Residue replacements in a nanobody against Ala-tRNA(Pro) deacylase

Target, an Ala-tRNA(Pro) deacylase from Actinomycetes: MSTYEQLIGLLDGAGVGYKLIDHAPDGTTETVSALRGHPVAQGAKCIILIVKPNKRTTKYVLAVVPGDCRVDLDAIKQLYGARYVGFADAATAERLARTIPGTVLPFSLDPELDLIADPAVVAQPEIYFNAARLDRSVMMSGADYAAIAKPRIEPITPR

Starting nanobody: DVQLVESGGGLVQPGGSLRLSCAASGFTSSIRLLGWFRQAPGKEREFIGAILISTDSTFYAVSVKGRFTISRDNSKNTLYLQMNSLRPEDTAVYYCAASRGIFPFESNFAYWGQGTLVTVSS

The predicted pose of the binder on its target:
Amino acid sequence: MSTYEQLIGLLDGAGVGYKLIDHAPDGTTETVSALRGHPVAQGAKCIILIVKPNKRTTKYVLAVVPGDCRVDLDAIKQLYGARYVGFADAATAERLARTIPGTVLPFSLDPELDLIADPAVVAQPEIYFNAARLDRSVMMSGADYAAIAKPRIEPITPR
Amino acid sequence: DVQLVESGGGLVQPGGSLRLSCAASGFTSSIRLLGWFRQAPGKEREFIGAILISTDSTFYAVSVKGRFTISRDNSKNTLYLQMNSLRPEDTAVYYCAASRGIFPFESNFAYWGQGTLVTVSS
Repeated sequence: MSTYEQLIGLLDGAGVGYKLIDHAPDGTTETVSALRGHPVAQGAKCIILIVKPNKRTTKYVLAVVPGDCRVDLDAIKQLYGARYVGFADAATAERLARTIPGTVLPFSLDPELDLIADPAVVAQPEIYFNAARLDRSVMMSGADYAAIAKPRIEPITPR
Repeated sequence: DVQLVESGGGLVQPGGSLRLSCAASGFTSSIRLLGWFRQAPGKEREFIGAILISTDSTFYAVSVKGRFTISRDNSKNTLYLQMNSLRPEDTAVYYCAASRGIFPFESNFAYWGQGTLVTVSS
């Protein structure tokens, strides 16, 4: 089963209301928000980070923030007590996300990938993200997203 | 330590039914997904279905949807697979598995039982 089929199976099995949106292929936050017809802030932007609590340990974090925000790396560093936080390299990110850039889901597809969402994402009545495809997206409520994905909810955007 | 032990396999005629059980022990609160896989002779291991512990949401492979049902007994830490309308192609070793993730990718399942054989034959 593809990553897309796994996502749809999860949403259908949970019985949540969601909508599928077909659009021209795009994975860029601003452009795809325009194609889907919503403010950029309602996009769920998904970023895979590398976190090094010490010299011998590496952890990976999927950070989910509003589309018009960036991730506060210092907030992540403090949450983990880490020596270093940065962006995961592309090959690692694609492996952990089981999809290509621009289509990373706001769900952890690997139990070793920690999931953290900003409160502003889960508070949205509607959030939008590419459904592991460049040409198809999901719209669902932030509350339903939180109930299914069970992210750690932390303020991880700049104020 | 997490341990998973399947039971209930055996010989059944085509069109028949069987119920498999998976007794779980040593579970941590981090286990989120319980699943069933099967492996027929000479084939790769195949996902059958899974149940998400937090919501009891179930997932099924197309090949078994409508014929097989996954359920849990909350009080006994037991996972069930009810198999109806069995066919010769359902002959396989059936495995119970557990994951700390919520997606049923086989590589996400860290804990496996030893399997129970189901044979569907006249």

The site took in the target's N-terminus and first helix (M1 to A14), loop residues R98 and L105 to P111, and a helix end around I148. The starting binder rested S57 and F59 of CDR2 on the first helix, while CDR3 bridged helix and loop with F103 and F105. Numbering is sequential along each chain, not by an antibody scheme. All structures and effects on binding were computed rather than measured, and may be mistaken. Each step began from the best design so far, called the parent.

Step 1 made N108→S, and predicted affinity decreased. In CDR3, N108 had hydrogen-bonded to the backbone of target L109 and touched P111. The shorter serine may have reached this loop less well, but the variant could not be placed reliably, and the parent was kept.

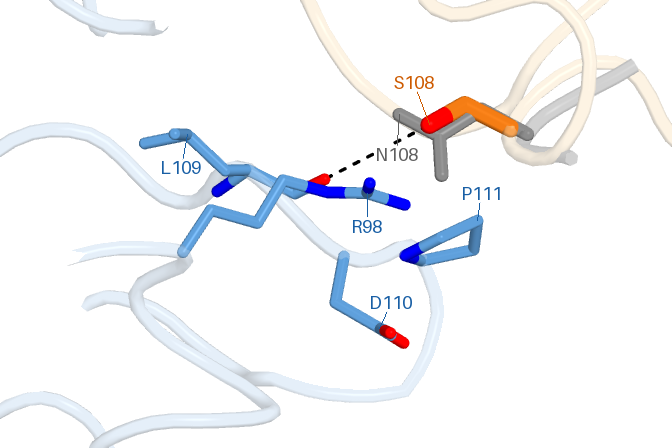
N108→S near target R98, L109, D110 and P111, with the old side chain gray, the new one orange and target residues blue. Only one of the repeated predictions is pictured each time, with dashes for its possible hydrogen bonds; the text follows the consensus of the predictions, so the two can differ.

Step 2, S54→D/S107→P, left predicted affinity about level. In CDR2, D54 settled against target K150, which serine had only grazed. In CDR3, proline lacked the hydroxyl of S107, and the hydrogen bond to target R98 disappeared. Binder R100 also lost its salt bridge to target E112. Gains and losses may have cancelled, and neither replacement was kept.

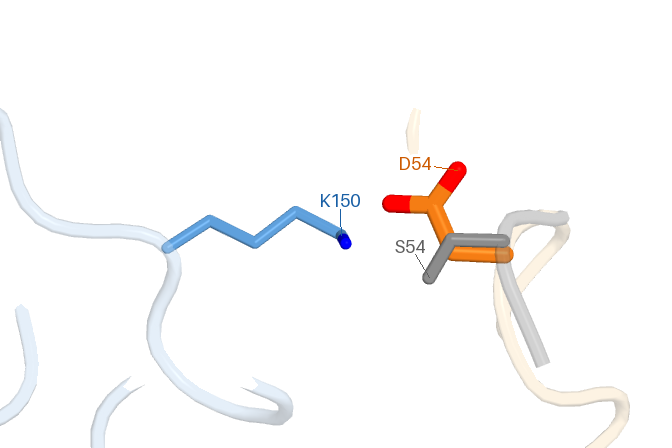
S54→D beside target K150.

With I53→S/N108→S in step 3, predicted affinity decreased. I53 of CDR2 had held no steady contact with the target, and the new binding arrangement was uncertain. Since N108→S alone had already been unfavorable, the effect of I53→S remained unclear.

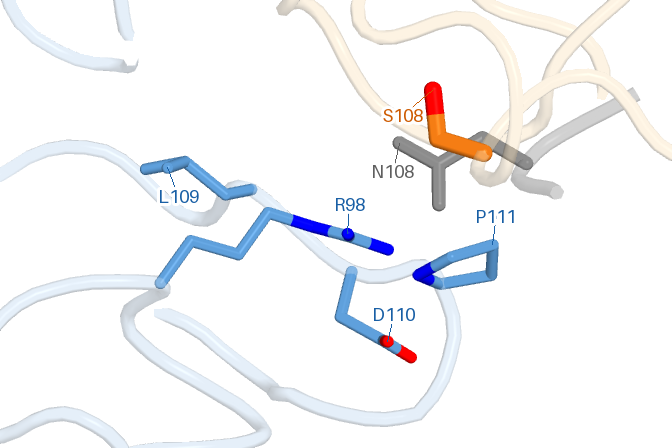
N108→S with target R98 and L109 to P111.

Step 4 tried F105→A, which decreased predicted affinity. This CDR3 ring had lain against target Q6, R98 and L109. A methyl group probably could not span that gap between helix and loop, though no dependable structure emerged to show it.

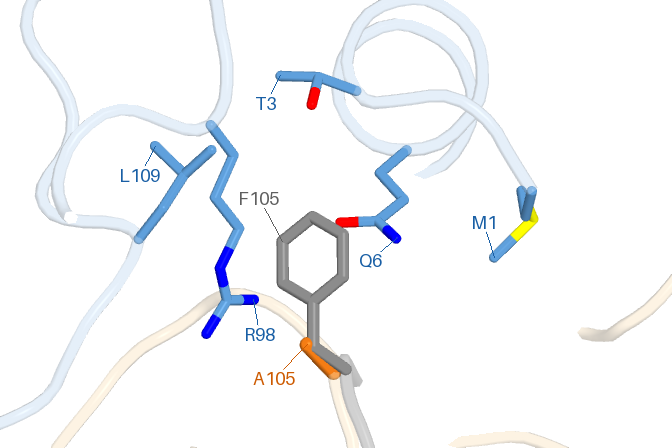
F105→A near target Q6, R98 and L109.

Step 5 introduced I102→P, and predicted affinity decreased. I102 of CDR3 had only brushed target L10, F107, I148 and A149, so there was little packing to lose. Proline may instead have distorted the loop backbone, but the variant's placement was uncertain.

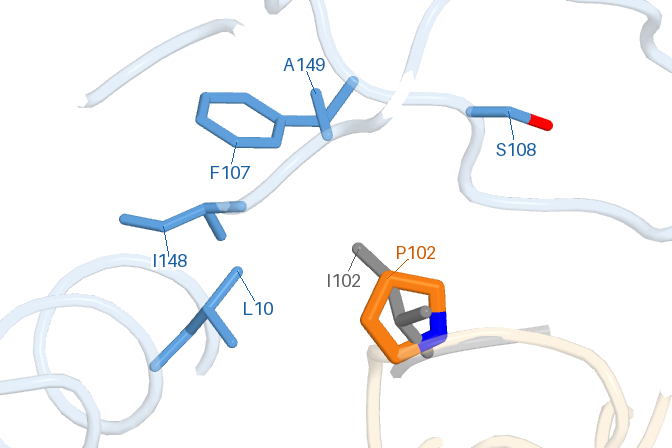
I102→P near target L10, F107 and I148.

F105→W, in step 6, decreased predicted affinity and left the complex poorly defined. Tryptophan may have been too bulky for the space among target Q6, R98 and L109. With alanine also disfavored, the position appeared to suit phenylalanine's size. The starting design remained the parent.

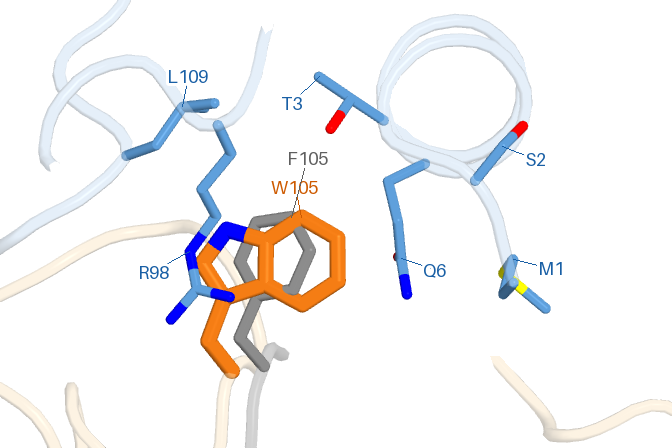
F105→W near target T3, Q6, R98 and L109.

Step 7 made P104→F, and predicted affinity increased sharply. The CDR3 proline had touched only target Q6. Phenylalanine covered both M1 and Q6, and its backbone hydrogen-bonded to Q6. Unlike proline, it has a backbone NH and more freedom to turn, which may have helped the loop settle. Its neighbors also gained contacts: I102 with target L10, F103 with target L7, and F105 with target T3, although F103 left target S108. This design became the parent.

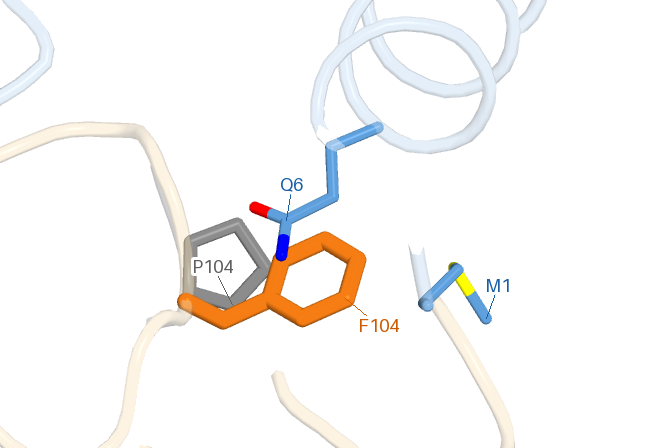
P104→F beside target M1 and Q6.

Step 8 paired F105→P/N108→S and brought a large decrease in predicted affinity. Binder F105 had contacted target T3, Q6, R98 and L109, while N108 had held the target loop. Losing the ring was a plausible cause, but the two replacements could not be separated, and the new contacts were unresolved.

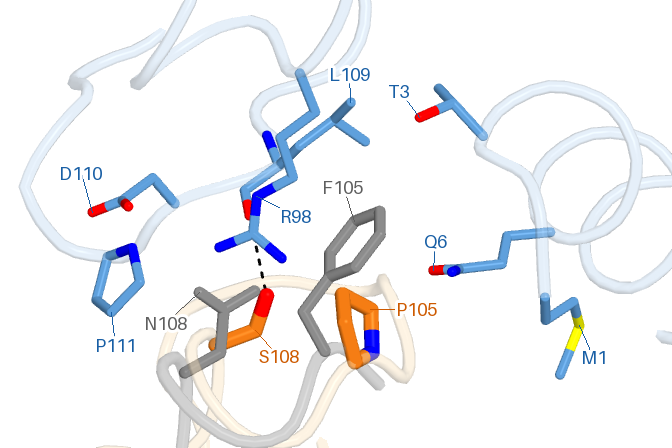
F105→P/N108→S near target Q6, R98, L109 and P111.

After I102→F in step 9, predicted affinity decreased steeply. Isoleucine had rested on target L10, whereas the variant found no convincing placement. The larger ring may have been hard to accommodate in CDR3 as it then stood, and it was not kept.

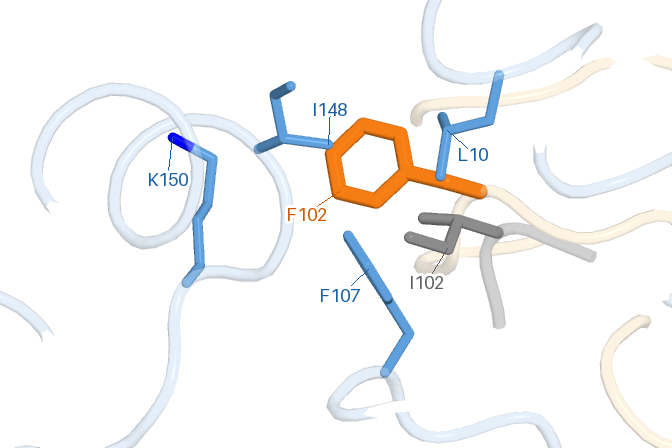
I102→F near target L10, F107, I148 and K150.

Step 10 applied N108→S to the current parent, with essentially no change in predicted affinity. Serine kept the hydrogen bond to the backbone of target L109 but gave up P111. Meanwhile, binder I102 reached target F107 and I148, and binder F103 reached target L105. F104 had apparently made tolerable a replacement that was costly in step 1. The parent stayed as it was.

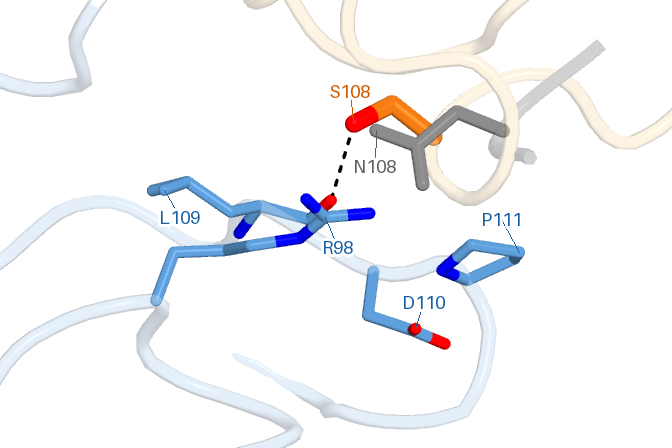
N108→S alongside target R98, L109, D110 and P111.

Step 11 combined I102→F/N108→S, and predicted affinity increased greatly. Where isoleucine had met only target L10, F102 filled a hydrophobic patch formed by L10, L11, A14, F107 and I148. Binder S108 retained the hydrogen bond to target L109. CDR2 also engaged further, with L52 and T55 against target A14 and T55 hydrogen-bonded to the backbone of target G13. Neither replacement had helped this parent alone, so the gain belonged to the pair. Perhaps the smaller serine let CDR3 shift enough to seat the ring. Both were carried forward.

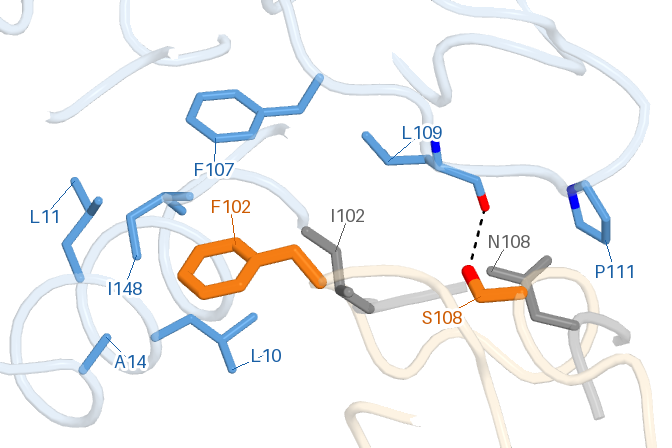
I102→F/N108→S with target L10, A14, F107, L109 and I148.

In step 12, G101→L increased predicted affinity. Glycine, lacking a side chain, had made no lasting contact from this CDR3 position. Leucine lay along the target loop from S108 to P111, probably burying surface that had gone unused. L33 of CDR1 also met target L10. This variant became the parent.

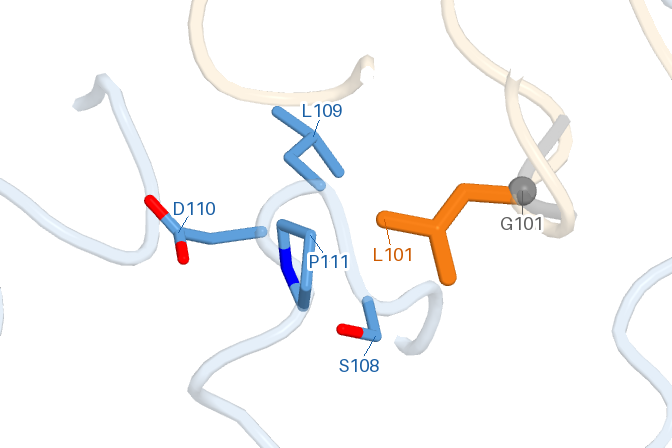
G101→L beside target S108 to P111.

Step 13, R32→W/F102→L, decreased predicted affinity. In CDR1, R32 had hydrogen-bonded to the backbone of target I148 and leaned on K150; tryptophan touched both without that bond. Binder L102 kept target F107 and I148 but lost L10 and A14, suggesting that leucine was too small to span the patch. The pair was dropped.

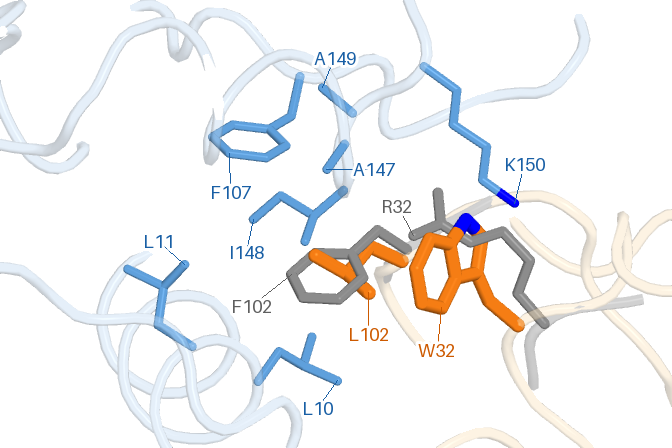
R32→W/F102→L near target L10, F107, I148 and K150.

F59→Y followed in step 14, with a large decrease in predicted affinity. The CDR2 phenylalanine had covered target G9 and L10. Tyrosine gained a hydrogen bond to the G9 backbone but left L10, and binder R32 came close to the like charge of target K150. The new bond apparently did not repay the lost hydrophobic contact and possible repulsion, and F59 stayed.

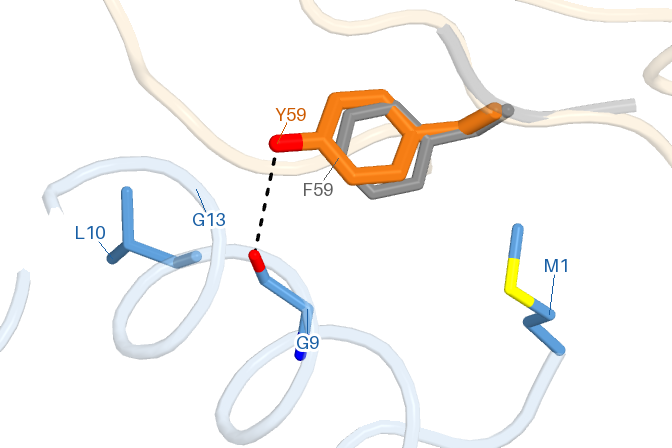
F59→Y near target G9, L10 and G13.

Step 15 made F104→H, and predicted affinity decreased markedly. F104 had by now lain against target M1, Q6 and L10, with its backbone bonded to Q6. The histidine variant gave no trustworthy complex. Because histidine also has a backbone NH, the result suggested that the larger, nonpolar ring mattered in its own right.

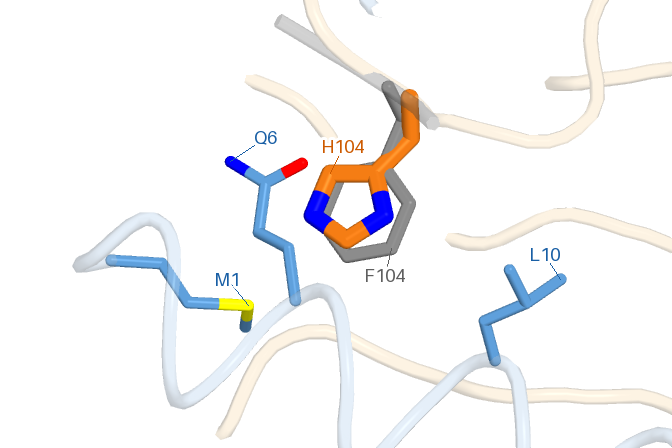
F104→H near target M1, Q6 and L10.

With S57→D/F102→D in step 16, predicted affinity decreased sharply. The binder docked differently. In CDR2, D57 lost the hydrogen bond that serine had made to the backbone of target G13, and D102 left the hydrophobic patch for target Q6 and R98. Burying a carboxylate is costly, and aspartate cannot stand in for serine's hydroxyl as a donor, so either replacement could have contributed.

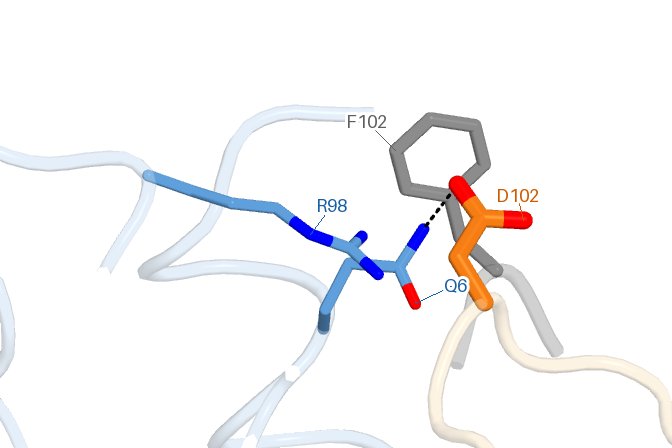
F102→D near target Q6 and R98, with the old binder laid onto the new pose.

Step 17 tested R32→W alone, and predicted affinity held about steady. Tryptophan preserved the hydrogen bond to the backbone of target I148 and rested on I148 and K150, while binder L52 added contacts with target L10 and G13. Arginine's charge thus seemed dispensable, which pointed to F102→L, alone or in combination, as the liability in step 13. The parent retained R32.

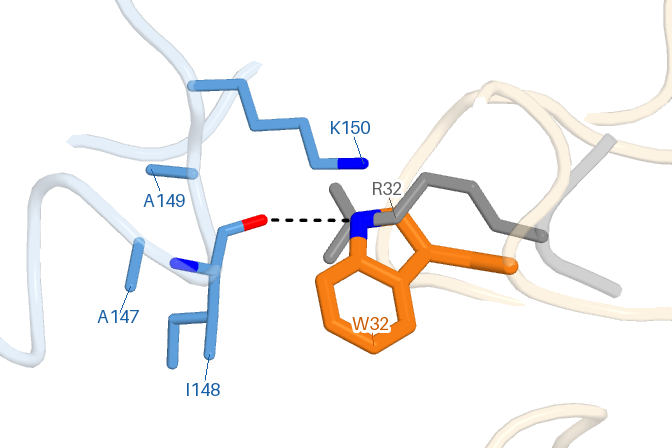
R32→W beside target A147 to K150.

Step 18, R32→K/F103→L, produced a large decrease in predicted affinity. The binder shifted to another orientation, and K32 made no stable contact. L103 still touched target Q6, L10 and L109 but lost L7, L105 and F107, which the ring had reached. Poorer filling of that pocket was a likely contributor, though neither replacement was tested alone. Both were discarded.

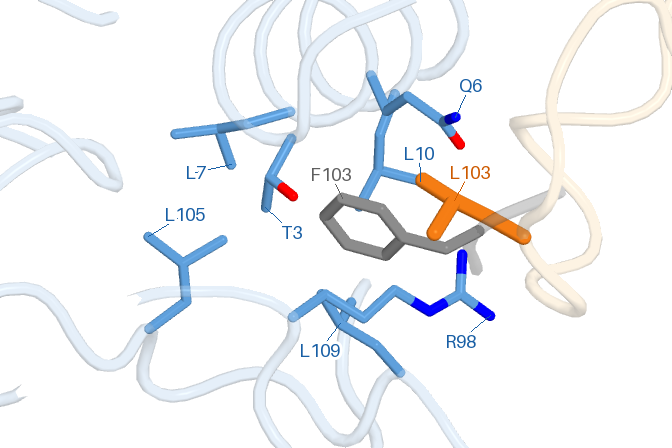
F103→L among target Q6, L7, L10, L105 and L109.

The best design came from step 12 and carried G101→L/I102→F/P104→F/N108→S. Its predicted affinity was far above that of the start, and its interface was modelled with confidence.

Final nanobody: DVQLVESGGGLVQPGGSLRLSCAASGFTSSIRLLGWFRQAPGKEREFIGAILISTDSTFYAVSVKGRFTISRDNSKNTLYLQMNSLRPEDTAVYYCAASRLFFFFESSFAYWGQGTLVTVSS

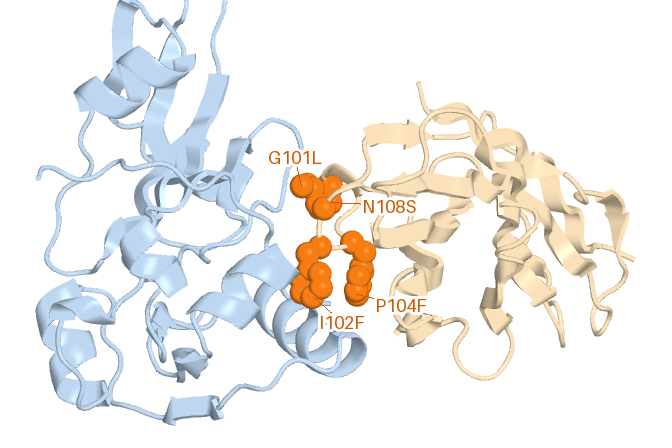
The final complex, with the target pale blue, the binder pale orange and side chains that differ from the start as orange spheres.

For this target, the predictions favored a hydrophobic CDR3 spread between the first helix and the neighboring loop. Binder L101 covered the loop, F102 spanned target L10, A14, F107 and I148, and F103 filled the pocket around target L7 and L109. Binder F104 and F105 flanked target Q6. Polar side chains supported this core through hydrogen bonds to the target backbone: T55 and S57 to G13, R32 (or tryptophan) to I148, and S108 to L109. Phenylalanine at binder position 102 was favored only together with serine at 108. The predictions disfavored smaller or polar substitutes for the CDR3 rings, tryptophan at 105, proline at 102, and a hydroxyl on F59, even though it added a hydrogen bond.